Mutating an antibody against the molybdopterin synthase sulfur carrier subunit

An arginine on a helix of the target, the molybdopterin synthase sulfur carrier subunit, was the most distinctive residue of this site. Flanked by an aspartate and a phenylalanine, it offered a charged tip for polar partners and a long stem for nonpolar ones.

Target sequence: MDDLGSDIKAVKIKLLFFGSLAESMGEREIEVVLSKGTTISQLLDRFQLSDIVNNGVKVAINGEIIQNHGEIIADSSEVAFLPPFSGG

Starting antibody Fv: VH: EVQLVQSGAEVKKPGSSVKVSCKASGGTFSKYAISWVRQAPGQGLEWMGVIDPDFVAPNYAQKFQGRVTITADESTSTAYMELSSLRSEDTAVYYCARYAVRRSVPDREVYWGQGTLVTVSS VL: NFMLTQPHSVSESPGKTVTISCTRSSGGIGVNPVQWYQQRPGSAPTTVIYDNSKRASGVPDRFSGSIDSSSNSASLTISGLKTEDEADYYCQSDLLIRNRLVFGGGTKLTVL

In silico complex, binder last:
Amino acid sequence: MDDLGSDIKAVKIKLLFFGSLAESMGEREIEVVLSKGTTISQLLDRFQLSDIVNNGVKVAINGEIIQNHGEIIADSSEVAFLPPFSGG
Amino acid sequence: EVQLVQSGAEVKKPGSSVKVSCKASGGTFSKYAISWVRQAPGQGLEWMGVIDPDFVAPNYAQKFQGRVTITADESTSTAYMELSSLRSEDTAVYYCARYAVRRSVPDREVYWGQGTLVTVSS
Amino acid sequence: NFMLTQPHSVSESPGKTVTISCTRSSGGIGVNPVQWYQQRPGSAPTTVIYDNSKRASGVPDRFSGSIDSSSNSASLTISGLKTEDEADYYCQSDLLIRNRLVFGGGTKLTVL
Repeated sequence: MDDLGSDIKAVKIKLLFFGSLAESMGEREIEVVLSKGTTISQLLDRFQLSDIVNNGVKVAINGEIIQNHGEIIADSSEVAFLPPFSGG
Repeated sequence: EVQLVQSGAEVKKPGSSVKVSCKASGGTFSKYAISWVRQAPGQGLEWMGVIDPDFVAPNYAQKFQGRVTITADESTSTAYMELSSLRSEDTAVYYCARYAVRRSVPDREVYWGQGTLVTVSS
Repeated sequence: NFMLTQPHSVSESPGKTVTISCTRSSGGIGVNPVQWYQQRPGSAPTTVIYDNSKRASGVPDRFSGSIDSSSNSASLTISGLKTEDEADYYCQSDLLIRNRLVFGGGTKLTVL
């Protein structure tokens, strides 16, 4: 099916699961291709990761922890999921 | 009320192609994925591929890569599956299934079409 | 990549309770929602359970679904068995990596 004459651009991103998440997810690293303009919120929703993030898993993009999940994910981004740690 | 209605049974010769339609009614089309699943006589359910509005392109099972094409027409709420280079082992009932991938979609129930028998014989 | 393993067949008497298991080979069972489908001979599958434990429209409350992280499995439980429950039952989950469906091999339920 053709779109209305516009080019649809995709972004290829890498999902990284650290610590115990790699074991529970069954994968340490996953490449996905998504529509341009996908936000972190939409990614979490699509891959059913909102609950673990709401329970303390941090999201980092290219090594930087991001708290605003309305941010659009750029092509070639590495999106890491980091289990919480206790500071004590 | 969501209902998936598929095109009728087909008898095909080896080497030909078949295109099966799946029309969704009673709900929105653009927030849902449509998967195609087939079932050979006496066998289990075999996933063939999906078209998902969140992805640029359909995703196909490796077994069918290069022979299957899945498309959708939002204006008619209809998905299509075309399987080419048919062989006798492609004889099966072909089903469409509509489901939500995102947790935020409120109607997350999976709905199935009635099935389309495709018989490949010489 | 993961597989879902179901027993090939189960049987039980009318009025009793049966549980059909669905064991996930790698990754956690709770990572992806599990669906359960009923298929009577000659008919299309119909959904009985979605999102692990939610009953589909029109499904009696004697059907229930659950997941168990310790055994890494999902279960479909049918209480008060009726002869009309005799069917094939399939579990299904996603493969997160590729946005695809993974089906169990199916379980034939016989109501004796």

Heavy and light chain residues carry the prefixes H: and L:, target residues have no prefix, and numbering runs sequentially along each chain. Every structure and effect on binding here was a computed estimate, presumably a sensible one, and none was measured.

In the starting design, that arginine, R46, formed a salt bridge with H:D52 and a hydrogen bond with L:N99, while H:D54, H:F55 and H:V101 lay against it. CDR-H3 ran past D45 and Q48, and the light chain reached S24, M25, E27, I30, F47 and Q48. Each mutant was compared with its parent sequence, the best design up to that point.

1. L:P33Q and L:I97H together left predicted affinity about the same, and neither was kept. In CDR-L1, the proline had rested against Q48, whereas the glutamine only grazed it. In CDR-L3, the histidine lay against E27 and I30, as the isoleucine had. A more polar ring could apparently occupy this spot between an acidic and a nonpolar residue.

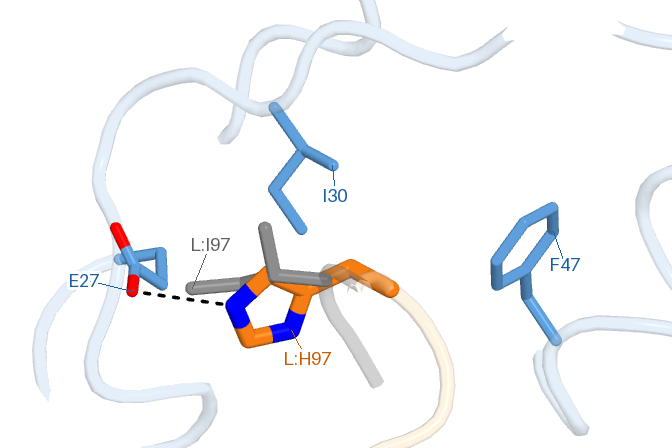
L:I97H is shown with E27, I30 and F47, with the old side chain in gray, the new one in orange and target residues in blue. Throughout, dashed lines are the polar contacts of just the one model drawn; a bond that most other predictions lack is treated as absent in the text.

2. With H:D54H and H:S104M, predicted affinity was lower, so the parent sequence stayed. The CDR-H2 aspartate had touched R46 and hydrogen-bonded to S35 through its backbone, while the CDR-H3 serine had bonded to D45 through both backbone and side chain. Methionine lacks the hydroxyl for that side-chain bond, a plausible cost. However, the mutant could not be placed reliably on the target, and neither mutation was tested alone.

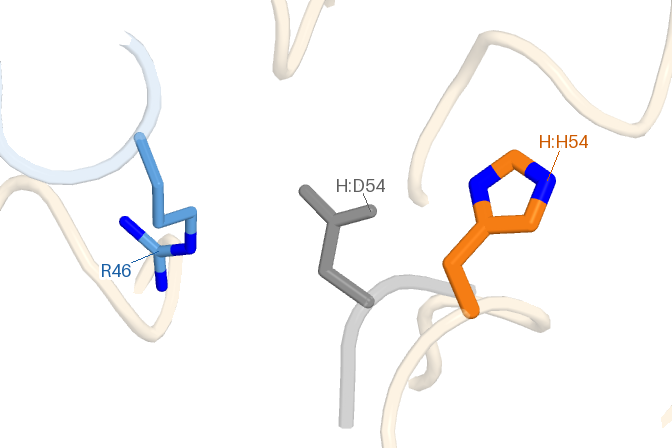
H:D54H is shown near R46, with the mutant laid onto the pose of its parent sequence.

3. Pairing H:T28S with H:A100P made no appreciable difference to predicted affinity, and both were dropped. Neither position, in CDR-H1 and CDR-H3 respectively, touched the target consistently before or after. Nearby, H:R103 gained a backbone-to-backbone hydrogen bond with D45 while H:R102 lost its contact with that residue, suggesting a small loop adjustment whose effects balanced out.

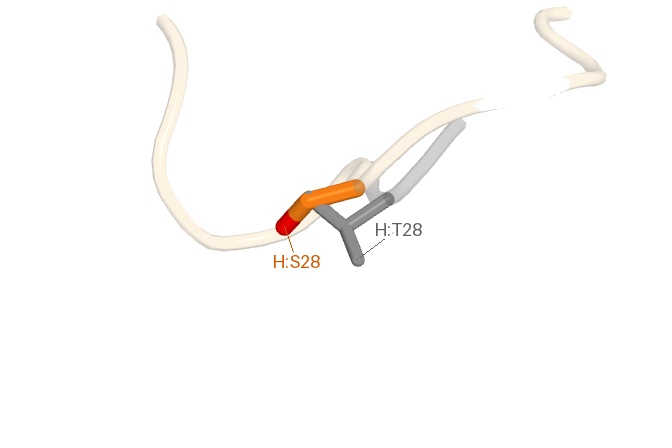
H:T28S is shown with no target residue close enough to be drawn.

4. Predicted affinity was essentially unchanged by L:V31R, which was not retained. The arginine preserved the contact that the CDR-L1 valine had made with M25 and added hydrogen bonds to the backbone of F47 and Q48. Such bonds may only have repaid the cost of immobilizing a long, charged side chain and removing water from it.

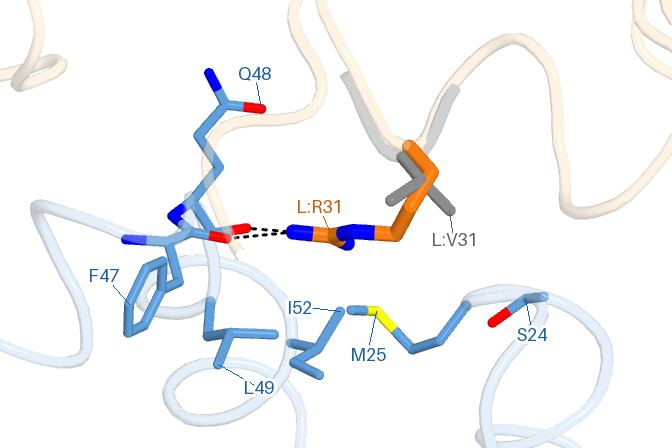
L:V31R is shown among target residues S24, M25, F47, Q48, L49 and I52.

5. The L:P33L mutant roughly matched the parent sequence in predicted affinity and was set aside. Leucine leaned on Q48 as proline had, and in the other chain H:R102 picked up a contact with Q42. Together with the earlier glutamine, this suggested that the CDR-L1 position tolerated varied side chains and did not depend on the rigidity of proline.

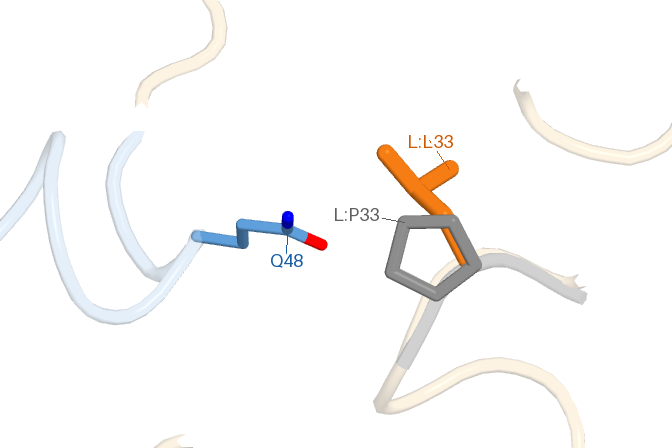
L:P33L is shown beside Q48.

6. H:R102A also left predicted affinity about level, and the arginine stayed. It had lain against D45, whereas alanine only brushed D45 and R46. Although an arginine beside an aspartate can look important, the pair had shown no salt bridge, and this CDR-H3 side chain seemed to contribute little in the starting design.

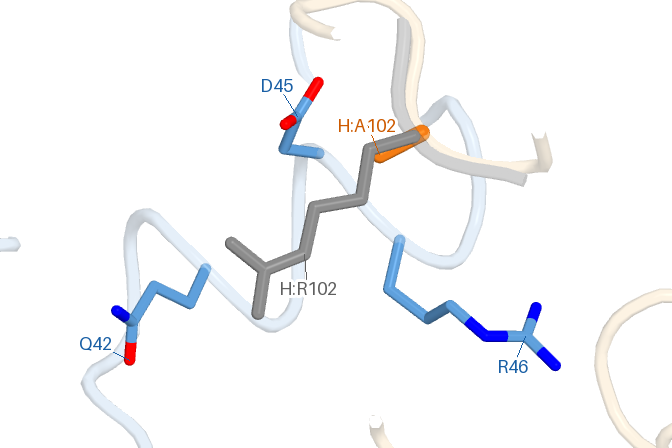
H:R102A is shown with Q42, D45 and R46.

7. After H:D54L, predicted affinity was much as before, so the mutation was not adopted. Leucine maintained the contact with R46 and the backbone bonding to S35, now including a bond between the two backbones, and it also reached the target's L34. The negative charge therefore appeared dispensable at this CDR-H2 position, although extra nonpolar contact brought no evident reward.

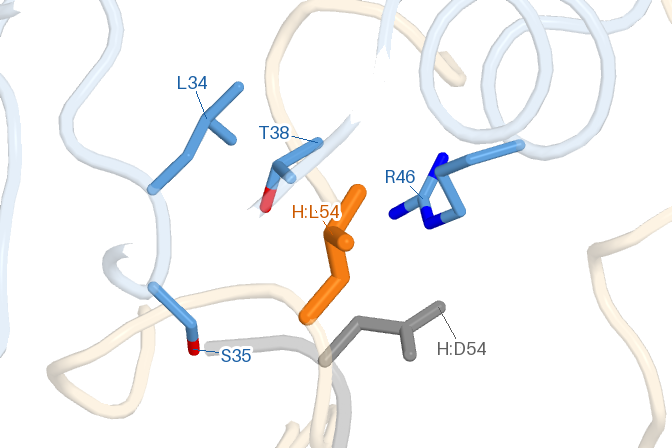
H:D54L is shown with target residues L34, S35, T38 and R46.

8. L:I97L gave a much higher predicted affinity and became part of the parent sequence. Isoleucine had touched E27 and I30, and leucine held on to both while reaching F17, M25 and F47. H:R103 also gained a backbone-to-backbone hydrogen bond with D45. Leucine is the same size as isoleucine but branches one carbon farther from the backbone, which probably let it fit better into this hydrophobic cluster. Neither isoleucine nor the earlier histidine had engaged the cluster so fully.

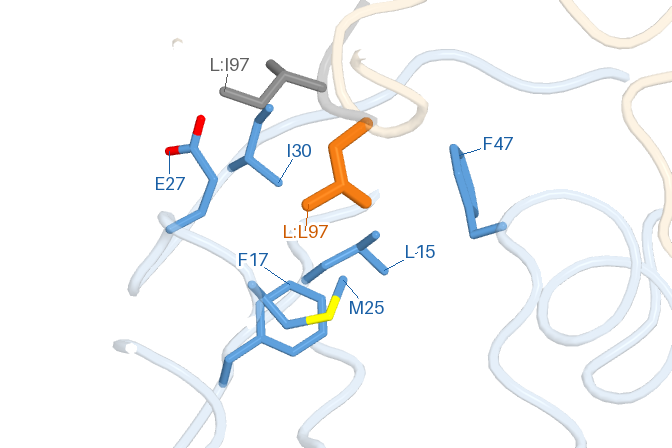
L:I97L is shown among target residues L15, F17, M25, E27, I30 and F47.

9. At the neighboring position, L:L96H lowered predicted affinity and was discarded. Histidine lay against F47 and Q48, as leucine had, and added a hydrogen bond to the backbone of F47, while L:V31 lost a contact with S24. A polar ring was perhaps a poorer partner for the phenylalanine than an aliphatic side chain, with the new bond too weak to compensate.

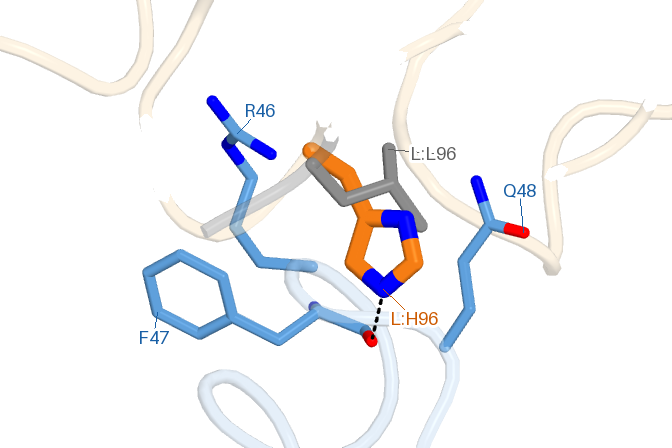
L:L96H is shown with R46, F47 and Q48.

10. The mutant carrying H:D54I and H:V56I had lower predicted affinity and was not pursued. In this parent sequence, H:D54 formed a salt bridge with R46. Isoleucine gave that up, touching T38 and R46 and bonding to S35 through its backbone. H:V56 had contacted D3, A10 and V33, whereas its replacement met K9 and A10. Elsewhere, H:F55 gained contact with the target's L34, and L:L96 and L:N99 gained hydrogen bonds to R46. These additions evidently did not suffice, and the decline could not be assigned to either mutation.

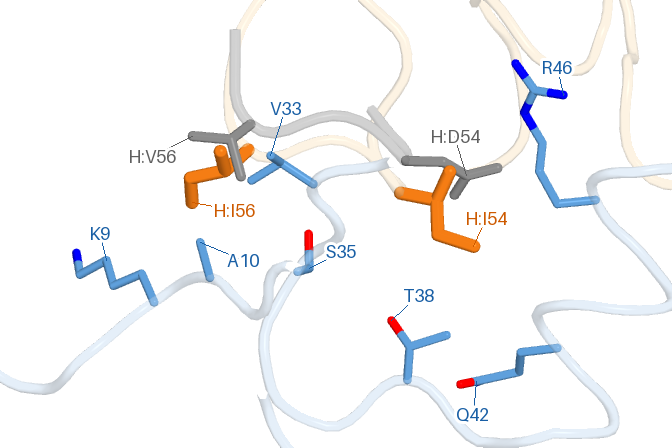
H:V56I and H:D54I are shown with K9, A10, V33, S35, T38, Q42 and R46.

11. Predicted affinity was higher with L:G28S, which was carried forward. Serine retained the CDR-L1 glycine's backbone-to-backbone hydrogen bond with S24 and also nestled against that residue. Meanwhile, H:F55 regained contact with the target's L34, L:N99 recovered its hydrogen bond to R46, and H:V56 lost contact with V33. A small side chain may have helped by adding surface and steadying a loop that glycine had left flexible.

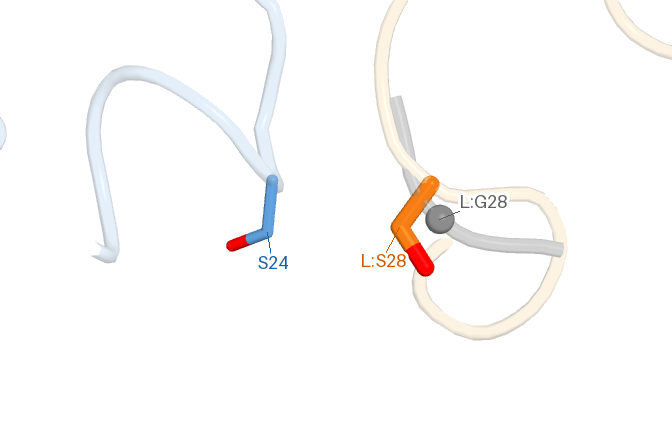
L:G28S is shown beside S24.

12. L:L96Y resulted in lower predicted affinity, so leucine remained. Tyrosine still contacted F47 and Q48, and its backbone hydrogen-bonded to R46. H:F55 gained a contact with V32, but H:R103 lost its backbone-to-backbone bond with D45. Since histidine had also fared poorly here, this CDR-L3 position seemed to suit leucine better than a rigid ring bearing a polar group.

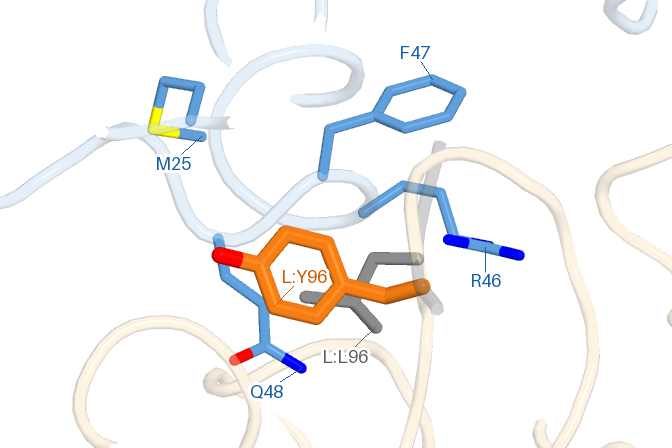
L:L96Y is shown with M25, R46, F47 and Q48.

13. With H:D54T, predicted affinity was higher, and this mutant became the parent sequence. Threonine stayed against R46 but lacked the aspartate's salt bridge to it and the backbone hydrogen bond to S35. R46 in turn gained a contact with H:R102 and a hydrogen bond from the backbone of L:L96. The local contacts did not explain the gain. Given that leucine had been neutral in an earlier parent sequence, a small, uncharged polar residue may have allowed a better fit around R46.

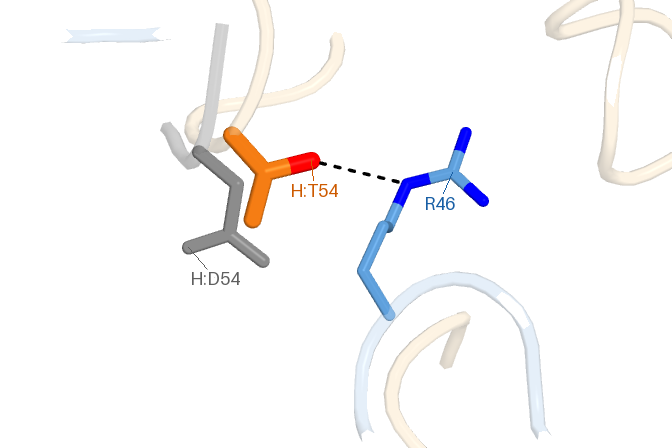
H:D54T is shown beside R46.

14. Combining H:R102A with H:D107N led to lower predicted affinity, and both were rejected. The arginine had touched D45 and R46, but alanine reached only D45, and H:R103 lost its contact with Q48. Neither H:D107 nor its replacement engaged the target steadily. H:R102A alone had been neutral earlier, so the cost might have come from an indirect effect of H:D107N on CDR-H3, or from the arginine mattering more in this parent sequence.

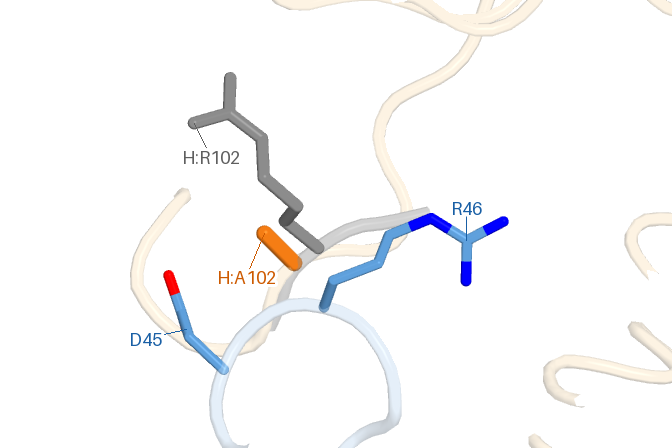
H:R102A is shown with D45 and R46.

15. H:R102K together with L:L95N produced higher predicted affinity, and both were kept. Lysine preserved the arginine's contact with D45 but not with R46, while the CDR-L3 position had no consistent target contact as either leucine or asparagine. Contacts also disappeared between H:T54 and R46, H:F55 and the target's L34, and L:P33 and Q48. These losses offered no explanation for the improvement, and neither mutation could be credited separately.

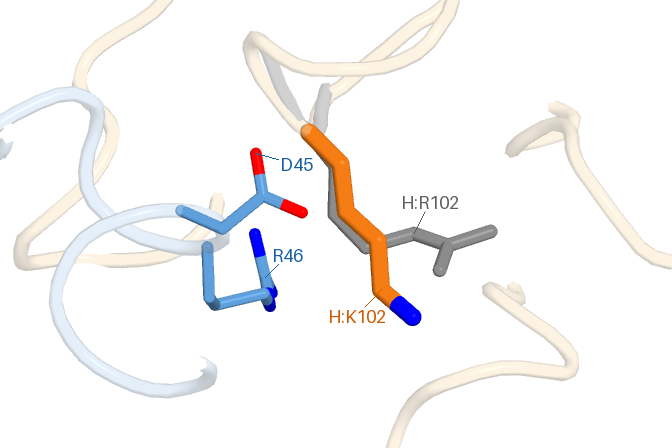
H:R102K is shown with D45 and R46.

The best design overall carried H:D54T, H:R102K, L:G28S, L:L95N and L:I97L. Its predicted affinity was much higher than that of the starting design, and its interface was modelled with confidence.

Final sequence: VH: EVQLVQSGAEVKKPGSSVKVSCKASGGTFSKYAISWVRQAPGQGLEWMGVIDPTFVAPNYAQKFQGRVTITADESTSTAYMELSSLRSEDTAVYYCARYAVKRSVPDREVYWGQGTLVTVSS VL: NFMLTQPHSVSESPGKTVTISCTRSSGSIGVNPVQWYQQRPGSAPTTVIYDNSKRASGVPDRFSGSIDSSSNSASLTISGLKTEDEADYYCQSDNLLRNRLVFGGGTKLTVL

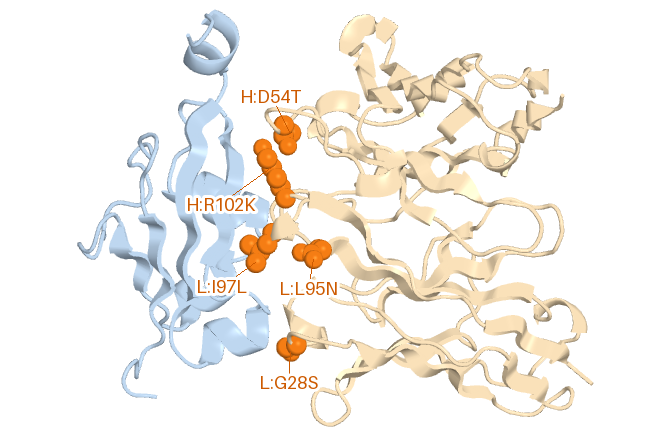
The whole final complex is shown with the target in pale blue, the binder in pale orange and the side chains that differ from the start as orange spheres.

Above all, the predictions favored a well-shaped aliphatic side chain for the target's hydrophobic cluster, with L:L97 against F17, M25, I30 and F47, and L:L96 alongside on F47 and Q48. They also favored small, uncharged polar residues at L:S28, facing S24, and at H:T54, near R46. H:K102 and L:N95 were supported only as a pair.

In the final model, R46 was held by the negative charge of H:D52, a hydrogen bond from L:N99 and the nonpolar surfaces of H:F55 and H:V101. D45 took hydrogen bonds from H:S104 and the backbone of H:R103, H:V56 covered A10 and V33, and L:R98 formed a salt bridge with E27. None of these binder residues was mutated alone, so the case for preserving them rested mainly on their contacts.

The predictions argued against histidine or tyrosine in place of L:L96, and against the pairs H:D54H with H:S104M, H:D54I with H:V56I, and H:R102A with H:D107N. An added hydrogen bond did not reliably raise predicted affinity at this site, where the largest gain came from changing a side chain's shape while keeping its size.